The target, NAD kinase (nadK) from Syntrophomonas wolfei subsp. wolfei: MKIILVNNRFKENTEKKAQEIAGQLSALNVEVIIDNGLDEPYAGTVDFIMVLGGDGTMLRAARRYGQRAIPVLGVNMGTVGFLSNIEINELAEYLPLILREEYSLEARMMLEVAVFQQQSLLTRVFCLNELLLRSNSPRMLSFALEISGQKLEPYRGDGLIVSTTTGSTAYSLSAGGPIADPQLDAFIVTPVASHIINKRPLVVSPEREISLHLLEEREAIIGIDGQIKMDFGAENRVLIKRAPHPLLMVNLKAKPFFTSIDRSLQRQ

The starting antibody Fv: VH: EVQLVQSGAEVKKPGASVKVSCKASGYTFTDYAIHWVRQAPGQGLEWIGGINTYTGDTTYRRKFQGRVTMTADTSTSTVYMELSSLRSEDTAVYYCARDEAYYDWLSGTFDYWGQGTLVTVSS VL: DVQVTQSPSSLSASVGDRVTITCRSSQSLVYDEGNTYLSWYLHKPGKAPQLLIYDVSNRFSGVPDRFSGSGSGTDFTLTISSLQPEDFATYYCLQATHFPLTFGQGTKVEIK

A model of the two together, with the target as the first chain:
């Protein structure tokens, strides 16, 4: 059995802890690849991905490996987030179940994001939570949104979020979007500080194709899961679709989604 | 308009503790992490650590481990940095700074800074 | 810790001059998906530092066009194409790819 351990470069002692866990796994004849984001993604065949950290570390793992249909387990090393399943001190208890593949999988929709300059593809990325279009200056943006070729009335404001249901509890929520059950497949389109009162959040079929471009020259940024940043200008267009594969999240321990929302919302 | 406003200057004796506050306004407090950076007289900038205001997770530079504690109060949108067992070499201007990355991700890019708090440690 | 070394430690220049400051890291600063967490700050006495450049080459909102960043891997450059009187300051690079975060030692730019 071969496993990738994904860890966070900023977490205190993450390298030491990852090596400790790798040693425990090696004693059980498990081959371990450690991924701290400094090397290219491991290209070989693996059976399982273990994420050591919070939701941010899970987002990186999803972008790197989410299209490979490999089970991904979130292991919390701090405050419990929305994407972790077990605590680090429980790993030894659940390890036999992992090795015997005695767990369920929950599919989470991902976005496929293609950014163009004029007609040329610049990059294609996948994300678990959201794409953010935002102003990179004190000035508001004027931009066009198209959904499956249907042009909406122009937007004016600080930007726009196109989120998965998983991302509904993230930046989309802060911008006024709805909380969505992550078992649903949908796009959630949430305006950021819109000056047009009738621009409400939209819930859109995952079968739709979403396109964005600026209507005037402005400095803007495309953000992916709050971790990848790309300049975006009047010469650019972004196209968003449901990714070919969902993230396959491992479920070893019951984690009630709706109870978690109440606790997280009370932090505000 | 994003603002970080820090508490005023402090004078402390060696062995004491200091707690510096950093009050955020103009944005959703829990959306962005806060880091602390200091500058001792005649020295460059030195990163101390950071706190993810959403998760409560902290990370500290090793030399401060065990002496520094960072906390966040979401009800007042305020981060605190407490430095204990003060030494004369802890005399510095202490800055809070916002990490531009959203979520529990720490990019280490500091887009907005507090005005600084002079902490003087003398006998 | 990853060492980040700036050059020069100080310089004197006239208004209108082109100024370059280098930042060299002891390890590559390339991170996943091509991100390179190298940023540049301007710091004036009695004021807070100000972000100029992030991710090697991206100008922060409101930063004048005369500031530009370049480089890759371990070698990075901040360029001021035409120095202005308000550009008198100390400049710092910061690497955030590796824990712990480390600043360069600073480059003081003085107006002749």

Binder residues are marked HC or LC and numbered sequentially along each chain; unmarked residues belong to the target. All structures and outcomes were computed, and none was measured.

The site combined exposed backbone with many basic side chains. HC CDR3 lay against D55, G56, A170, Y171 and D225 to Q227, while LC CDR1 met G37, L38 and the helical residues R60, R63 and R64. HC CDR2 and LC CDR3 contacted the loop from R9 to K11.

Round 1 combined HC T59->W, HC D104->S, HC W105->T, LC Y31->Q and LC H98->V, and in prediction looked like a large step backward. In the parent, HC D104 hydrogen-bonded to the backbone of D55 and G56, HC W105 lay against G56 and Q227, and LC Y31 and LC H98 covered L38. Losing a carboxylate and several rings may have been costly, but the mutant could not be placed reliably and no single change could be blamed.

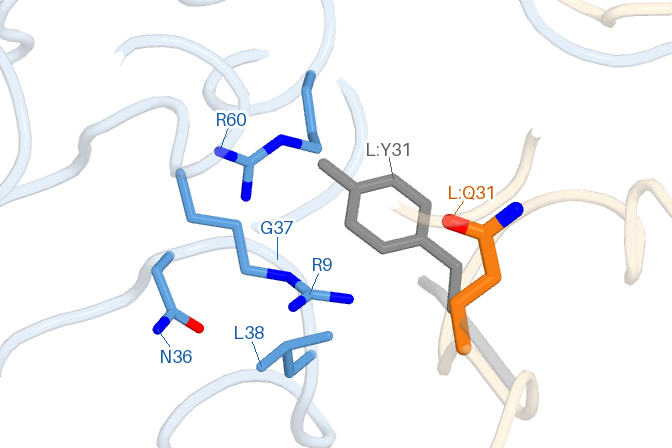
LC Y31->Q is shown with the old side chain gray, the new one orange, and target R9, N36, G37, L38 and R60 blue. Here and below, any dashes link polar atoms that lie close in one sampled model; the description keeps to bonds found in a majority of the models.

Round 2 introduced HC A101->N, HC Y103->S, LC Y31->S, LC Y54->L and LC A96->L. Given these, binding was expected to be greatly diminished. HC Y103 had nestled among L59, N129, A170 and D225 and hydrogen-bonded to E130, while LC Y31 had engaged R60. Serine could probably fill neither space, although no dependable structure emerged to confirm this. The starting design remained the parent.

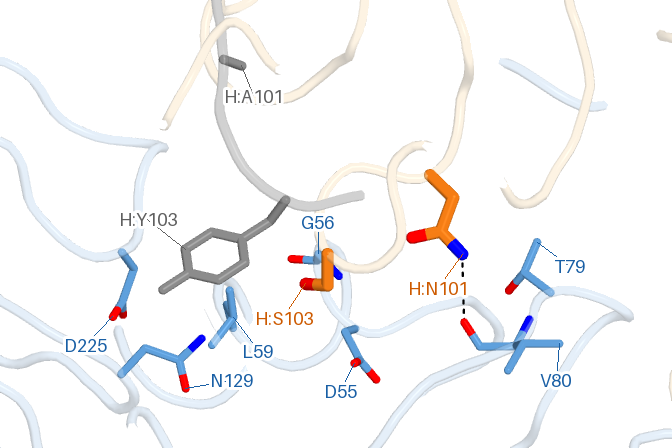
HC Y103->S and HC A101->N are shown near D55, L59, N129 and D225.

With HC T59->Y, HC D99->G, HC A101->S, HC W105->Y and LC D32->S in round 3, the binder was predicted to hold the target far more firmly, and it became the parent. HC Y59 traded a hydrogen bond to the F10 backbone for packing against F10 and K11. HC Y105 stayed against Q227 and added a hydrogen bond to its backbone. LC S32 kept the backbone pairing with G37 and replaced the R64 salt bridge with a hydrogen bond. Meanwhile HC Y102 took over the E130 bond from HC Y103 and also reached N129 and L59. A better-seated HC CDR3 may have explained the gain, but no change was isolated.

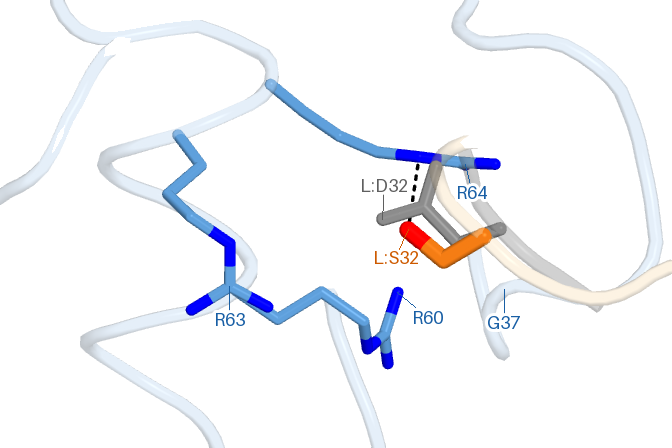
LC D32->S is shown with G37, R60, R63 and R64.

For HC G99->D and HC L106->W in round 4, the predicted binding outlook was neutral, and the parent was kept. HC position 99 made no lasting contact either way. The tryptophan touched F10 as leucine had but lacked its backbone bond to R9, so the extra bulk seemed to offer little.

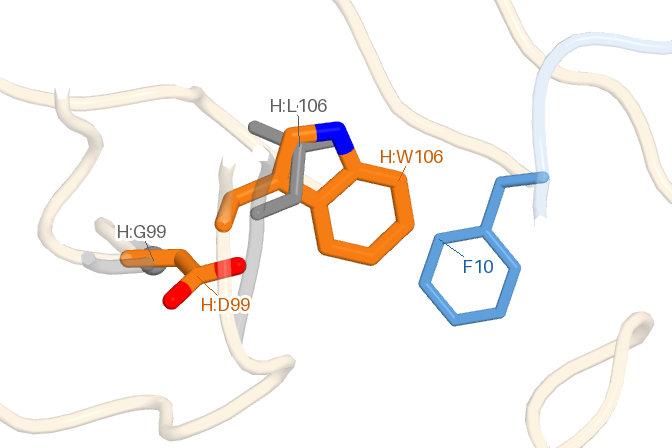
HC L106->W and HC G99->D are shown with F10.

Round 5 brought HC H35->N, HC G99->D, HC T109->Y and LC N58->T, which looked like a slight improvement in the model and were carried forward. HC positions 35 and 99 had no stable target contact, HC Y109 newly grazed K229, and LC T58 brushed N136 and I221 in addition to D231. LC Y31 gained packing against N36 while HC Y59 left F10. These small shifts did not clearly explain the gain.

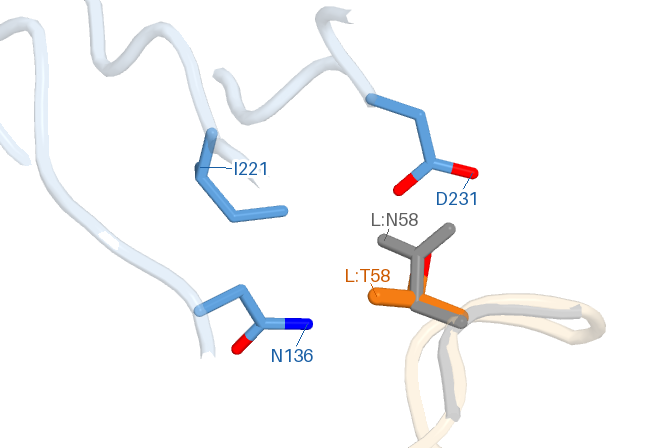
LC N58->T is shown with N136, I221 and D231.

Given HC N35->H and HC S101->P in round 6, the model expected diminished binding, and both were discarded. Neither position engaged the target steadily before or after, so contacts gave no explanation. Proline might have constrained HC CDR3, but its effect was inseparable from that of the reversion.

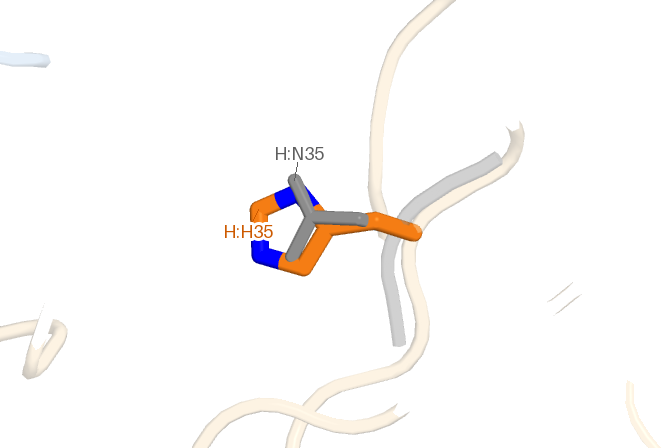
HC N35->H is shown, with no target residue near enough to draw.

With HC N35->H and HC S107->T in round 7, the modelled binder held the target slightly less firmly, and the parent stood. HC S107 had hydrogen-bonded to K229, whereas threonine only skimmed K229 and R9. The added methyl may have displaced the hydroxyl, though the histidine could also have contributed.

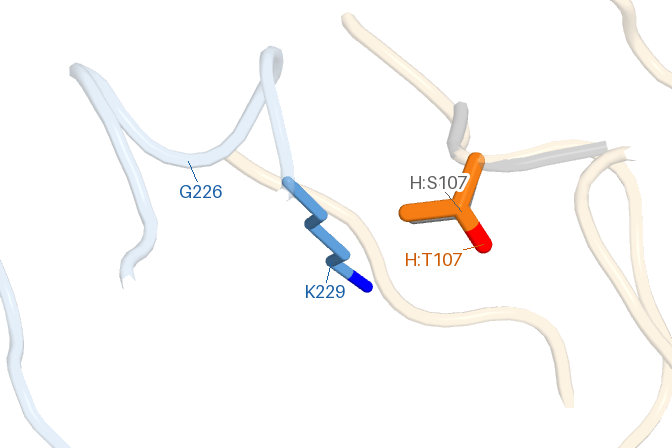
HC S107->T is shown with G226 and K229.

Round 8 paired HC N35->H with LC L101->R; the computed outlook was negative, and the pair was dropped. LC L101 had rested against F10, and arginine found no stable partner. A charged side chain plausibly suited that phenyl ring less well, although the reversion again confounded the comparison.

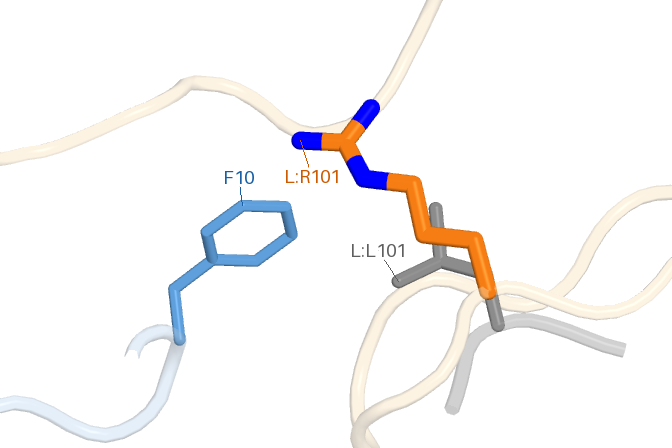
LC L101->R is shown with F10.

In round 9, LC S61->T appeared to make no predicted difference and was not kept. Both small hydroxyl side chains made only glancing contact with N136, S137 and P138, consistent with a peripheral position.

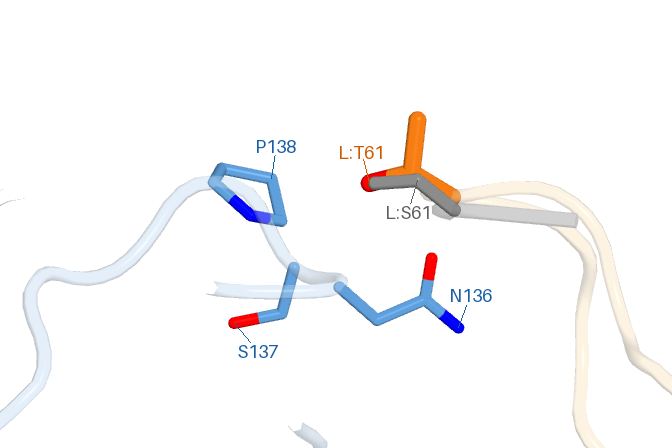
LC S61->T is shown with N136, S137 and P138.

Given HC T30->D, LC N35->S and LC T58->R in round 10, binding was expected to improve slightly, and this design became the parent. Where threonine had made little contact, LC R58 formed a salt bridge with D231, lay along K229 and hydrogen-bonded to its backbone. LC Y54 and LC D55 also engaged K229. Against this, LC S35 lost the bond to the Q227 backbone, and LC Y37 and LC A96 released R9; HC position 30 still only grazed R267. Arginine's reach and charge seemed to suit this strand, though it was not tested alone.

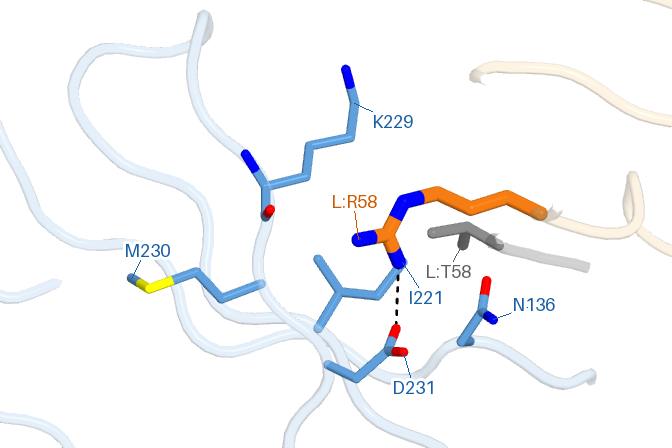
LC T58->R is shown with N136, I221, K229, M230 and D231.

With HC L106->M in round 11, the binder was predicted to hold the target about as firmly, so leucine stayed. In this parent it had no persistent contact, whereas methionine met F10 and bonded through its backbone to R9. Contacts lost at K229 and T79 may have offset these.

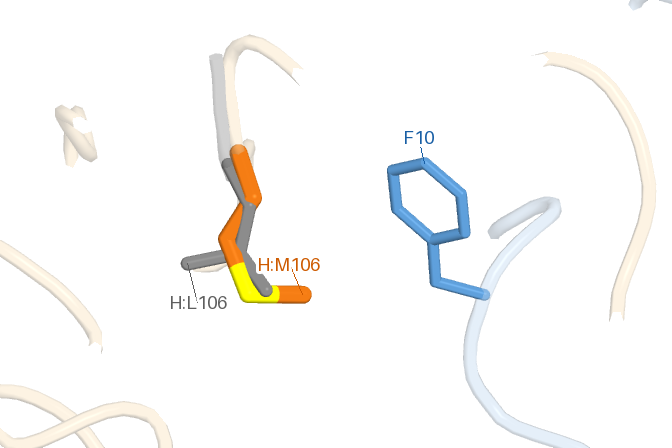
HC L106->M is shown with F10.

For HC N35->H, HC Y103->F and LC V30->L in round 12, the modelled outlook was neutral, and none was adopted. Phenylalanine kept the packing against D55 and added A170, suggesting that the hydroxyl was dispensable in this parent. LC position 30 remained marginal at L38. HC H35, still without steady contact, evidently did not always bring a net loss.

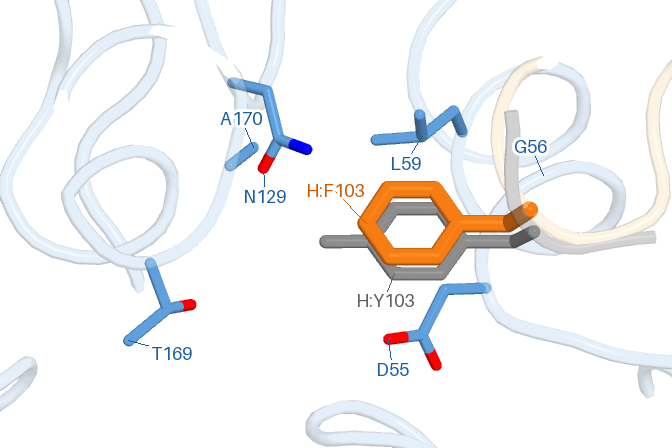
HC Y103->F is shown with D55, G56, L59 and A170.

Round 13 tested LC E33->W and LC T97->R, which looked like a large step backward in prediction. Tryptophan still lay against R63 and I228 but could not keep glutamate's salt bridge to R63. The arginine, like the threonine before it, made only faint contacts, now including R9, N36 and G37, and LC Y31 lost its hold on N36 and L38. Making the binder more positive opposite a basic surface probably hurt, despite new salt bridges from HC E100, but either change could have dominated. The parent was retained.

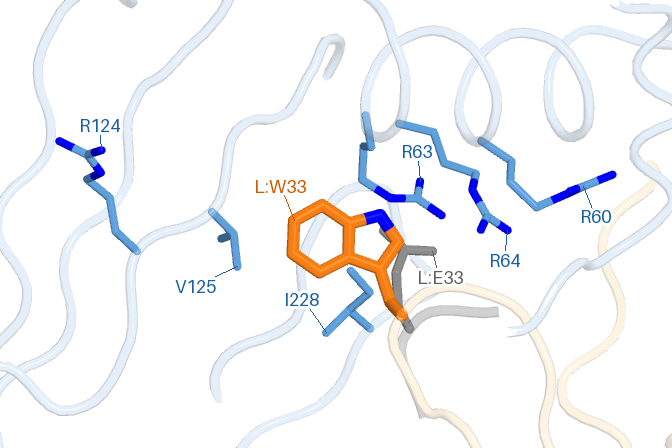
LC E33->W is shown with R60, R63, R64, V125 and I228.

Given HC F110->M in round 14, the model expected essentially unaltered binding, and phenylalanine was kept. Neither residue contacted the target consistently. Gains at R9 and K11 may have balanced losses at K229.

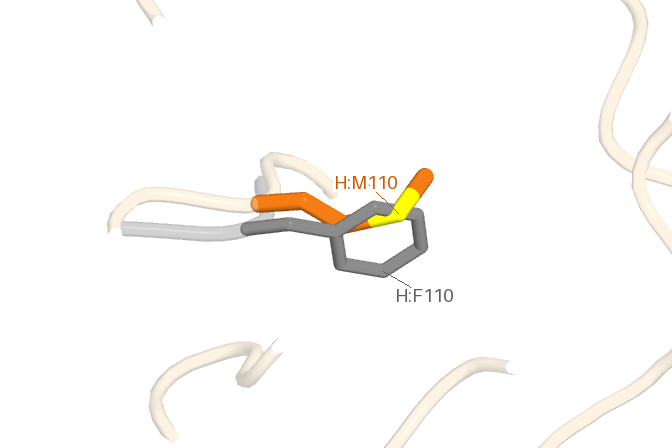
HC F110->M is shown, with no target residue near enough to draw.

With LC S61->T in round 15, now on the round 10 parent, the binder was computed to hold the target about as firmly, and the change was set aside. Threonine lightly touched N136, S137 and P138 where serine had no steady contact, apparently too little to matter.

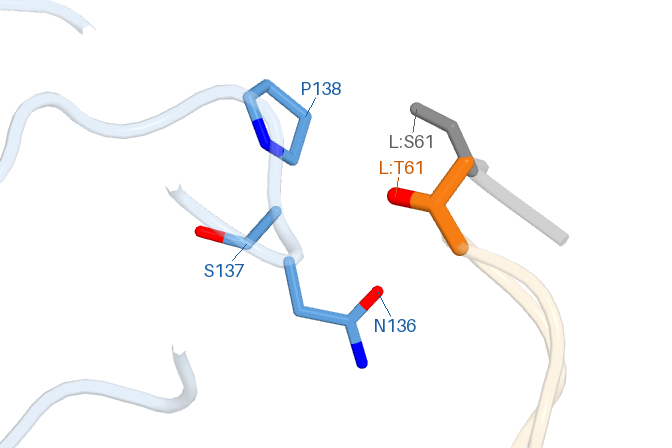
LC S61->T is shown beside N136, S137 and P138.

The best design overall came from round 10 and carried the changes of rounds 3, 5 and 10, with HC position 99 back at aspartate. Its interface was modelled confidently, and its predicted binding was far better than at the start: VH: EVQLVQSGAEVKKPGASVKVSCKASGYTFDDYAINWVRQAPGQGLEWIGGINTYTGDTYYRRKFQGRVTMTADTSTSTVYMELSSLRSEDTAVYYCARDESYYDYLSGYFDYWGQGTLVTVSS VL: DVQVTQSPSSLSASVGDRVTITCRSSQSLVYSEGSTYLSWYLHKPGKAPQLLIYDVSRRFSGVPDRFSGSGSGTDFTLTISSLQPEDFATYYCLQATHFPLTFGQGTKVEIK

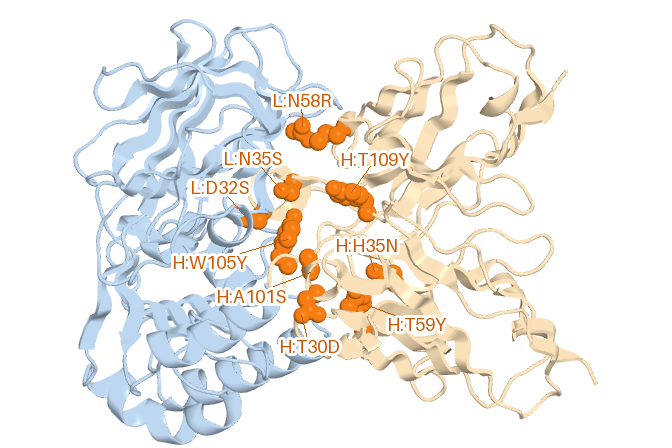
The final complex is shown with the target pale blue, the binder pale orange, and side chains differing from the start as orange spheres.

Overall, the predictions favored an HC CDR3 that combined aromatic packing with hydrogen bonding: HC Y102 reaching N129 and E130, a ring at HC position 103 against D55, HC D104 facing the backbone of G54, G56 and T57, and HC Y105 on Q227. Near G37 and R60, they favored aromatic LC Y31 and small, polar LC S32, with LC H98 over L38. The preferred design also matched charges, pairing LC E33 with R63, HC D57 with K11, LC D55 with K229 and LC R58 with D231. The changes tried at HC positions 106 and 110 and LC position 61 offered no predicted benefit. The predictions disfavored combinations that replaced interface aromatics with smaller residues, removed the acids at HC position 104 or LC position 33, put arginine into LC CDR3, or placed proline at HC position 101, although none of these changes was tested alone.